# Mutations in a minibinder against an Alteromonadaceae sigma factor

The target is an extracytoplasmic function alternative sigma factor from Alteromonadaceae.

Target sequence: MPKIRQFEQLLEVDKSRLYAYIHAFVGDPSAADDIFQETCLTLWQEFDKFELGTNFSKWANVIAYYRIENFRRSNKRYQLGLSEDFLNEFSHNISVFESNRDNWEQKWRHLEHCRSLLSAPLKEVYQSFYLESLTAKQIATNTGRSVHAIRKVIHKIRTQLLACVNKKQQEASS

Starting binder: MSERIRRLLSRLFEVYRRFDGPESLQEVFADVYETADPSEREALRALFRYFRGRARRTGGSPREVFLLFAILN

This is the structural model for those sequences.
């Protein structure tokens, strides 16, 4: 397999995490996008040094760390606020939290499926609260209901989605 | 394994799950931020941006991304 295709496959799996990682530590979105692109170019340029079969995400984090750190130093307000150890701790805990069992896209499909099973009244509140980012107070005003009633619906949505998503994960495991 | 990030995530999800608590992602983070030390505050800002970055790549809203994280913990 050509080296470029090996690289593209590894990057495609990891780039959503790498993108989020860089944006976590670079506040300006435009600068973060530039750093992401520069990091990807560096990963390609250094790919001959990457040992196939080892952890690509960990290797990519090392390269991203130096790009992030250089940017933060140049912008003075981030002198030495975050260490490499902290950035590795952050990445590790997020990786454990996101689980290796299912990839992020599969977990997202579980949520989408479970969302589709909500009753029509629950879907309306879900749309307003989660997708349109309205507050419970705004939804209450828009629907002529009390804020307390809307909060009860939001709680019911969370409870139903929790049960459904956990069931889908168990089915995927067995 | 360091417990600092995991503890902050647990505090965020605990606040998020309160029946009568803050509702927006910004309000949940602000609630935890008020009692956080400077190191924790920097971590919280990074977590907030991480969730937004994840949402952008997933095609979901930041609230949905945070909901999924909260459900799984």
């Amino acid at each position: 397999m050509p080296k470029i295709r090996q690289f593209e496959q590894l990057l495609e799996v990891d780039k959503s995490r790498l993108y989020a990682y860089i944006h976590a530590f670079v506040g300006d979105p435009s600068a973060a996008d530039d750093i992401f692109q520069e990091t990807c170019l560096t990963l390609w340029q250094e790919f001959d040094k990457f040992e196939l079969g080892t952890n690509f995400s960990k290797w990519a984090n090392v390269i991203a760390y130096y790009r992030i750190e250089n940017f933060r130093r140049s912008n003075k307000r981030y002198q030495l606020g975050l260490s490499e150890d902290f950035l590795n701790e952050f990445s590790h805990n997020i990786s454990v939290f996101e689980s290796n069992r299912d990839n992020w896209e599969q977990k997202w499909r579980h949520l989408e499926h479970c969302r589709s099973l909500l009753s029509a009244p629950l879907k309306e509140v879900y749309q307003s609260f989660y997708l349109e980012s309205l507050t419970a107070k705004q939804i209450a005003t828009n629907t002529g209901r009390s804020v307390h009633a809307i909060r009860k619906v939001i709680h019911k949505i969370r409870t139903q989605l929790l049960a459904c998503v956990n069931k889908k994960q168990q089915e995927a495991s067995s | 394994m360091s417990e600092r990030i995991r503890r902050l995530l647990s505090r965020l999800f605990e606040v998020y799950r309160r029946f009568d608590g803050p509702e927006s992602l910004q309000e949940v983070f602000a609630d935890v931020y008020e009692t956080a030390d400077p190191s924790e505050r920097e971590a919280l800002r990074a977590l907030f941006r991480y969730f937004r970055g994840r949402a952008r790549r997933t095609g979901g809203s930041p609230r949905e991304v945070f909901l999924l994280f909260a459900i799984l913990n």

All structures and binding outcomes here are computed predictions, and none has been measured experimentally.

## Trial 1

Carrying Y16K+L68Y+I71F, the binder is predicted to bind far more weakly than its parent, the starting design. The variant has no reliable pose. In the parent, Leu68 lies against the target's Trp104, Lys107, Trp108 and Leu111, and Ile71 against its Leu161, Leu162 and Val165. Aromatic rings may crowd these largely hydrophobic sites, though losing Tyr16's hydrogen bond to target Tyr130 could also matter.

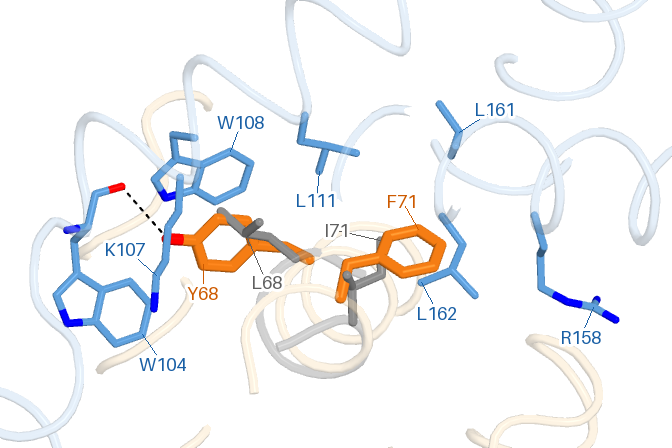
L68Y and I71F near target Trp104, Trp108 and Leu161, with old side chains gray, new ones orange and target residues blue. These views use one predicted model apiece and draw its polar contacts as dashes; the text counts only contacts that most of the models share.

## Trial 2

For the S2D+R18H+E23D variant, we expect much weaker binding than the parent's. The model cannot place it confidently. Binder Glu23 normally pairs with target Arg151 and hydrogen-bonds to the Ala136 backbone, which a shorter aspartate may struggle to do. Asp2 also puts a like charge where serine bonded to target Glu89.

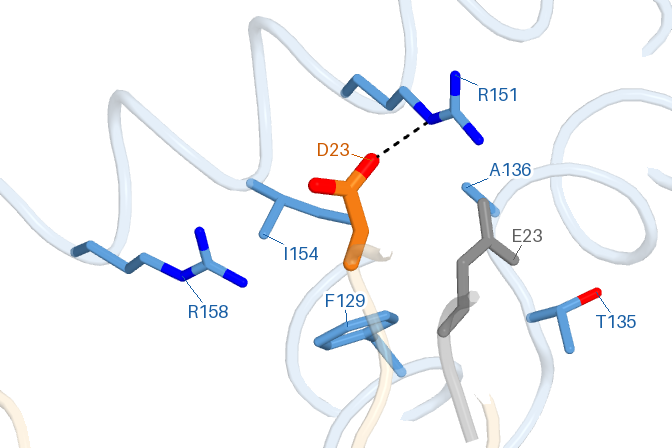
E23D beside target Phe129, Ala136 and Arg151.

## Trial 3

Judged against the parent, the S2M+R17Q+A46L variant's predicted hold is looser. Binder Leu46 keeps alanine's contact with target Phe90 but loses Ala24 and Phe25. Met2 gives up the hydrogen bond to target Glu89 and rests on Asn93, while position 17 remains peripheral. No single mutation can be blamed.

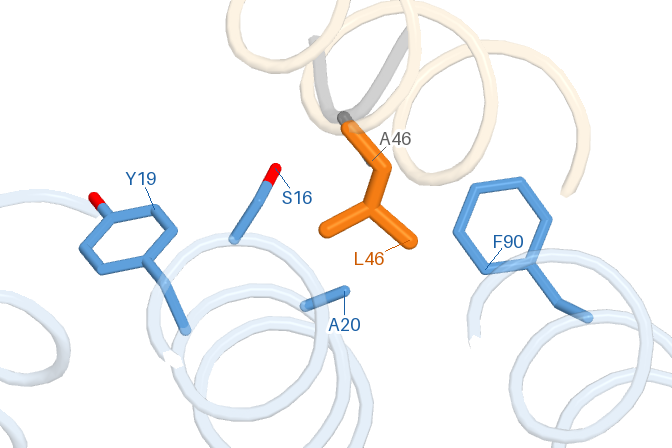
A46L near target Ala20 and Phe90, with the old binder laid onto the new pose.

## Trial 4

If we introduce Y16P+R45K+L47F, the model predicts much looser binding. No dependable pose emerges. Proline may distort the binder's first helix where Tyr16 bonds to target Tyr130 and Arg158, and phenylalanine may fit poorly where Leu47 meets target Phe90. Binder Arg45 had no stable contact to lose.

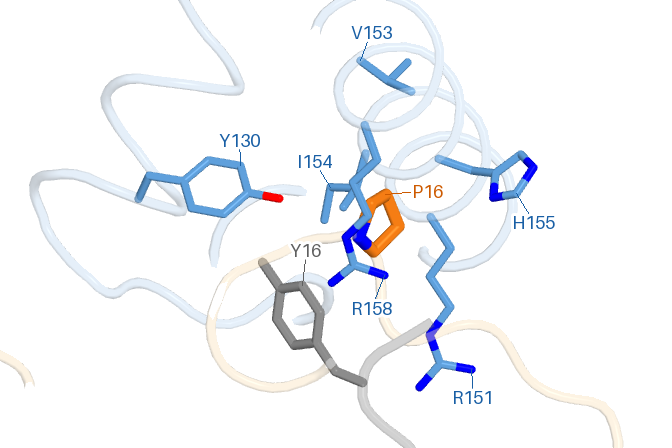
Y16P near target Tyr130 and Arg158, with the variant laid onto the parent's pose.

## Trial 5

With R49N+R54L, the binder improves in predicted binding and becomes the new parent. Binder Arg54 formed a salt bridge with target Glu98 and a hydrogen bond to Ser16; leucine instead nestles against Ser16, Ala20 and Trp104. Asn49 still touches target Ala24, without arginine's backbone hydrogen bonds. Compact packing may be worth more here than the lost polar bonds.

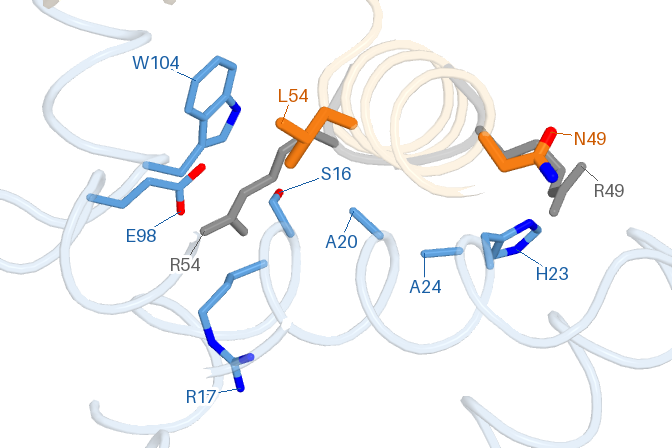
R54L and R49N among target Ser16, Ala20, Ala24, Glu98 and Trp104.

## Trial 6

We expect R6H+G60Y+E64K to bind far more weakly than the parent. Its position on the target is uncertain. Binder Glu64 bonded to target Tyr126 and paired with Arg115, so charge reversal is a plausible cause. The variant also replaces Arg6, which bonded to target Asn93, and puts a bulky ring in the loop beside target Trp108.

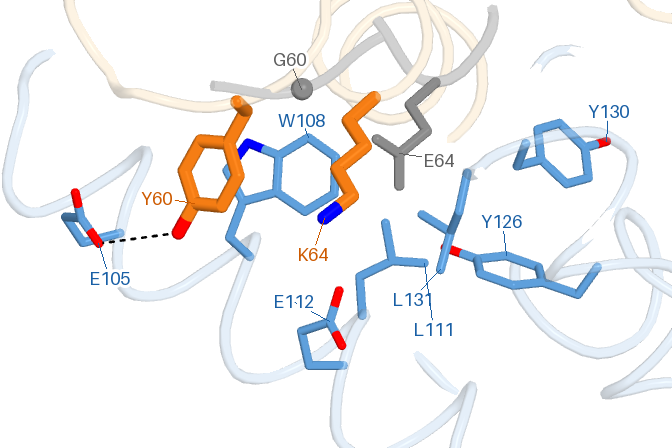
E64K and G60Y near target Trp108, Glu112 and Tyr126.

## Trial 7

The M1R+G60R+I71L variant's predicted hold is firmer than the parent's, and all three mutations are kept. Where glycine only grazed target Trp108, binder Arg60 lies against the ring and forms a salt bridge with Glu112. Leu71 retains target Leu161 and Leu162 but loses Val165, and Arg1 makes no lasting contact. Arg60 is the likeliest contributor, although it is not tested alone.

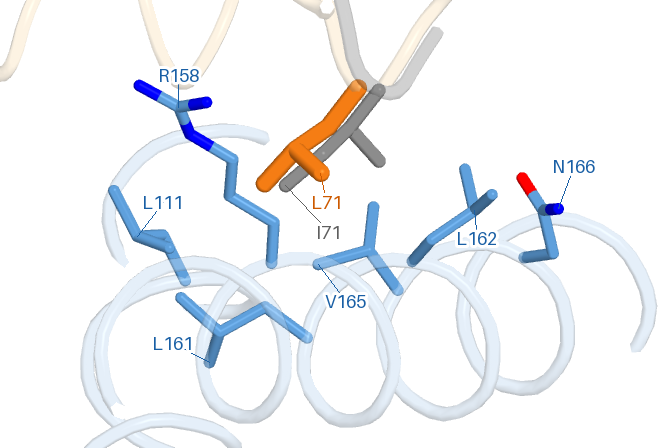
I71L beside target Leu161, Leu162 and Val165.

## Trial 8

Introducing E42Q+A46L+R57A gives tighter predicted binding, and this variant becomes the parent. Binder Leu46 now fills a hydrophobic patch formed by target Phe25, Leu82, Phe86 and Phe90. Gln42 trades a salt bridge with target Arg72 for contact with Leu82. Ala57 stays against target Ser16 and Tyr19 while removing a positive charge near Lys15. A46L also appeared in Trial 3, so its effect may depend on the accompanying residues.

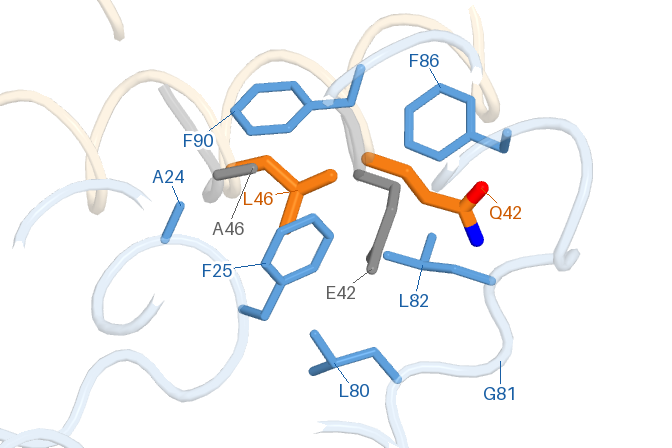
A46L and E42Q near target Phe25, Leu82, Phe86 and Phe90.

## Trial 9

Carrying N49E+R56T+R63M, the binder is severely impaired in predicted binding relative to the parent. Binder Met63 still touches target Phe129 and Tyr130, but cannot reproduce arginine's hydrogen bonds to the backbone of Phe129, Ser133 and Leu134. Thr56 loses the bonds to target Tyr19 and Asp33, and Glu49 the bond to His23. These polar losses probably add up.

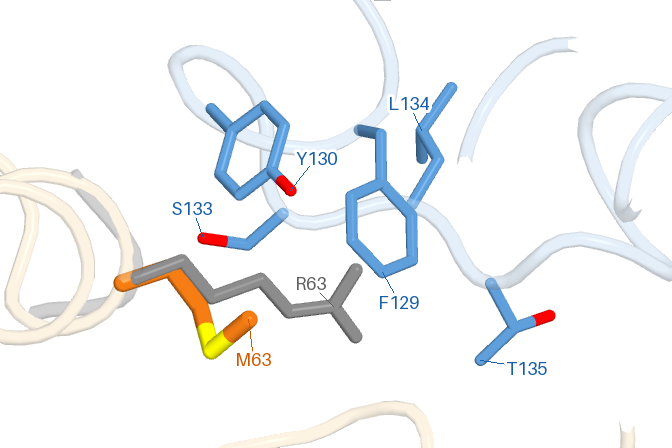
R63M beside target Phe129, Tyr130, Ser133 and Leu134.

## Trial 10

For Q42E+R63K+E64D, we expect weaker binding than the parent's. Binder Lys63 keeps the backbone bonds to target Phe129 and Leu134 but misses Ser133. Asp64 still bonds to target Tyr126, yet no longer reaches Trp108 or Leu111. Glu42 touches target Leu82 as glutamine did. Preserving charge at 63 and 64 appears insufficient when the side chains shorten.

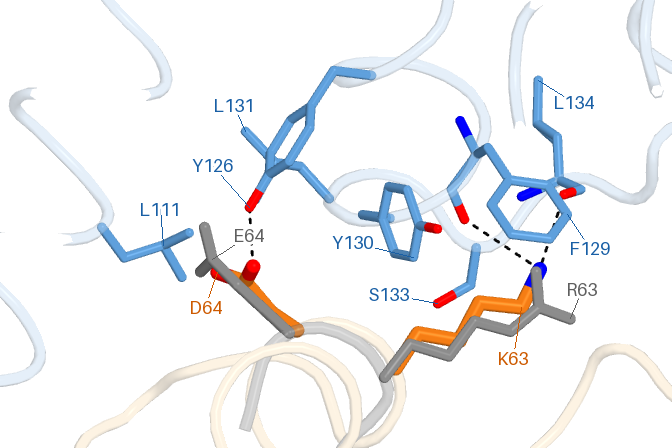
R63K and E64D near target Leu111, Tyr126, Phe129 and Ser133.

## Trial 11

Set against the parent, F19G+S61T has a looser predicted grip. The binder's Phe19 ring lay across target His148, Arg151, Lys152 and His155, whereas glycine only brushes His155. Thr61 preserves serine's bond to the target's Tyr130 backbone and adds contact with Leu131, so the missing ring is the more likely cause.

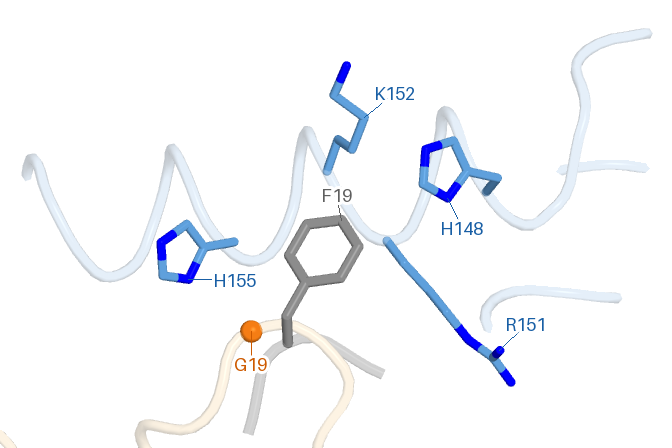
F19G beside target His148, Arg151, Lys152 and His155.

## Trial 12

If we introduce N49R+R60G+E64Q, predicted binding loosens. Binder Arg49 makes the same contacts as asparagine, but Gly60 forfeits the salt bridge with target Glu112 and most contact with Trp108. Gln64 keeps the hydrogen bond to target Tyr126 while losing Leu111. The result agrees with a useful role for Arg60, without separating it from that of Glu64.

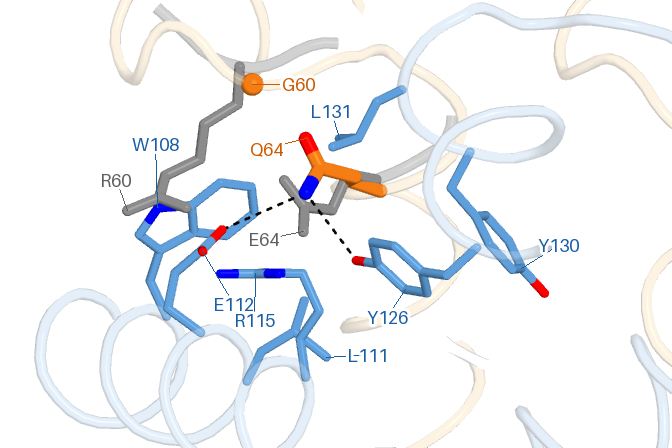
E64Q and R60G near target Trp108, Leu111, Glu112 and Tyr126.

## Trial 13

With R6H+Y50F+E64P, the binder falls below the parent in predicted binding. Lacking a hydroxyl, binder Phe50 loses the hydrogen bond to target Glu98, though it stays against Ala20, Tyr21 and Ile94. Pro64 drops the bond to target Tyr126 and may disturb its helix; the nearby Arg60 salt bridge also disappears. Binder position 6 remains marginal.

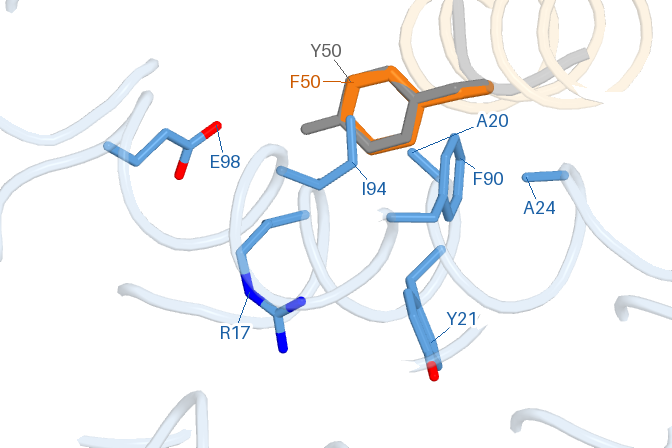
Y50F among target Ala20, Tyr21, Ile94 and Glu98.

## Trial 14

The F19N+N49Y+G53T variant is expected to bind more weakly than the parent. Binder Asn19 retains only target His155 from the surface phenylalanine covered, and Tyr49 loses His23 and Gly27. Thr53 settles on target Ala20 while binder Tyr50 leaves Ala20 and Tyr21, suggesting that the added bulk displaces it.

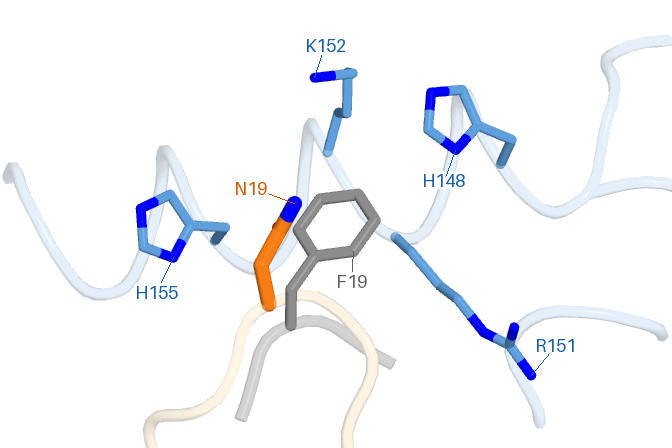
F19N beside target His148, Arg151, Lys152 and His155.

## Trial 15

Compared with the parent, Y16K+E23K+S39T has a far looser predicted hold. Neither new lysine keeps a steady contact, whereas binder Tyr16 engaged target Arg158 and Glu23 paired with Arg151. Binder Phe19 also loses most of its packing. Repulsion from this basic target surface is a likely explanation, and Thr39's contact with target Phe86 does not compensate.

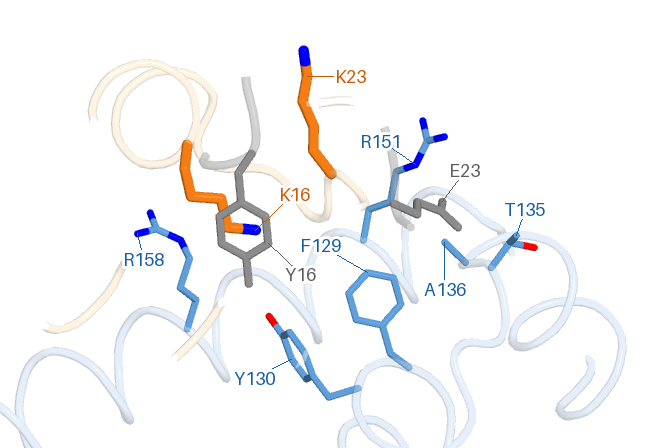
E23K and Y16K near target Phe129, Arg151 and Arg158.

## What the target wants from a binder

The best design comes from Trial 8 and carries M1R+E42Q+A46L+R49N+R54L+R57A+G60R+I71L. Its interface is confidently modelled, and its predicted binding is far better than the starting design's.

Final binder: RSERIRRLLSRLFEVYRRFDGPESLQEVFADVYETADPSERQALRLLFNYFRGLARATGRSPREVFLLFALLN

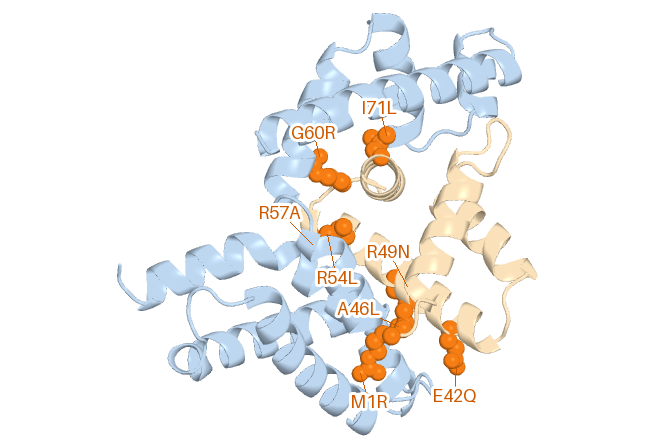
The final complex, with the target pale blue, the binder pale orange and side chains that differ from the start as orange spheres.

Because the mutations came in groups, preferences at individual positions are inferences. The predictions favor leucines at binder positions 46 and 47 against the target patch around Phe90, at 54 against Ala20, at 68 against Trp104 and Trp108, and at 71 against Leu161 and Leu162. They favor aromatic rings at binder positions 16, 19 and 50, with Tyr50's hydroxyl reaching target Glu98, and small residues at 53 and 57.

The favored polar side chains are long and matched to a partner. Binder Glu23 meets target Arg151, Arg56 meets Asp33, Arg60 meets Glu112, Arg63 meets the backbone around Ser133, and Glu64 meets Tyr126.

The predictions argue against positive charge at binder positions 16, 23 and 64, shortening residues 23, 63 or 64, removing the ring at 19, placing proline in the contacting helices, and putting aromatic bulk at 47, 68 or 71.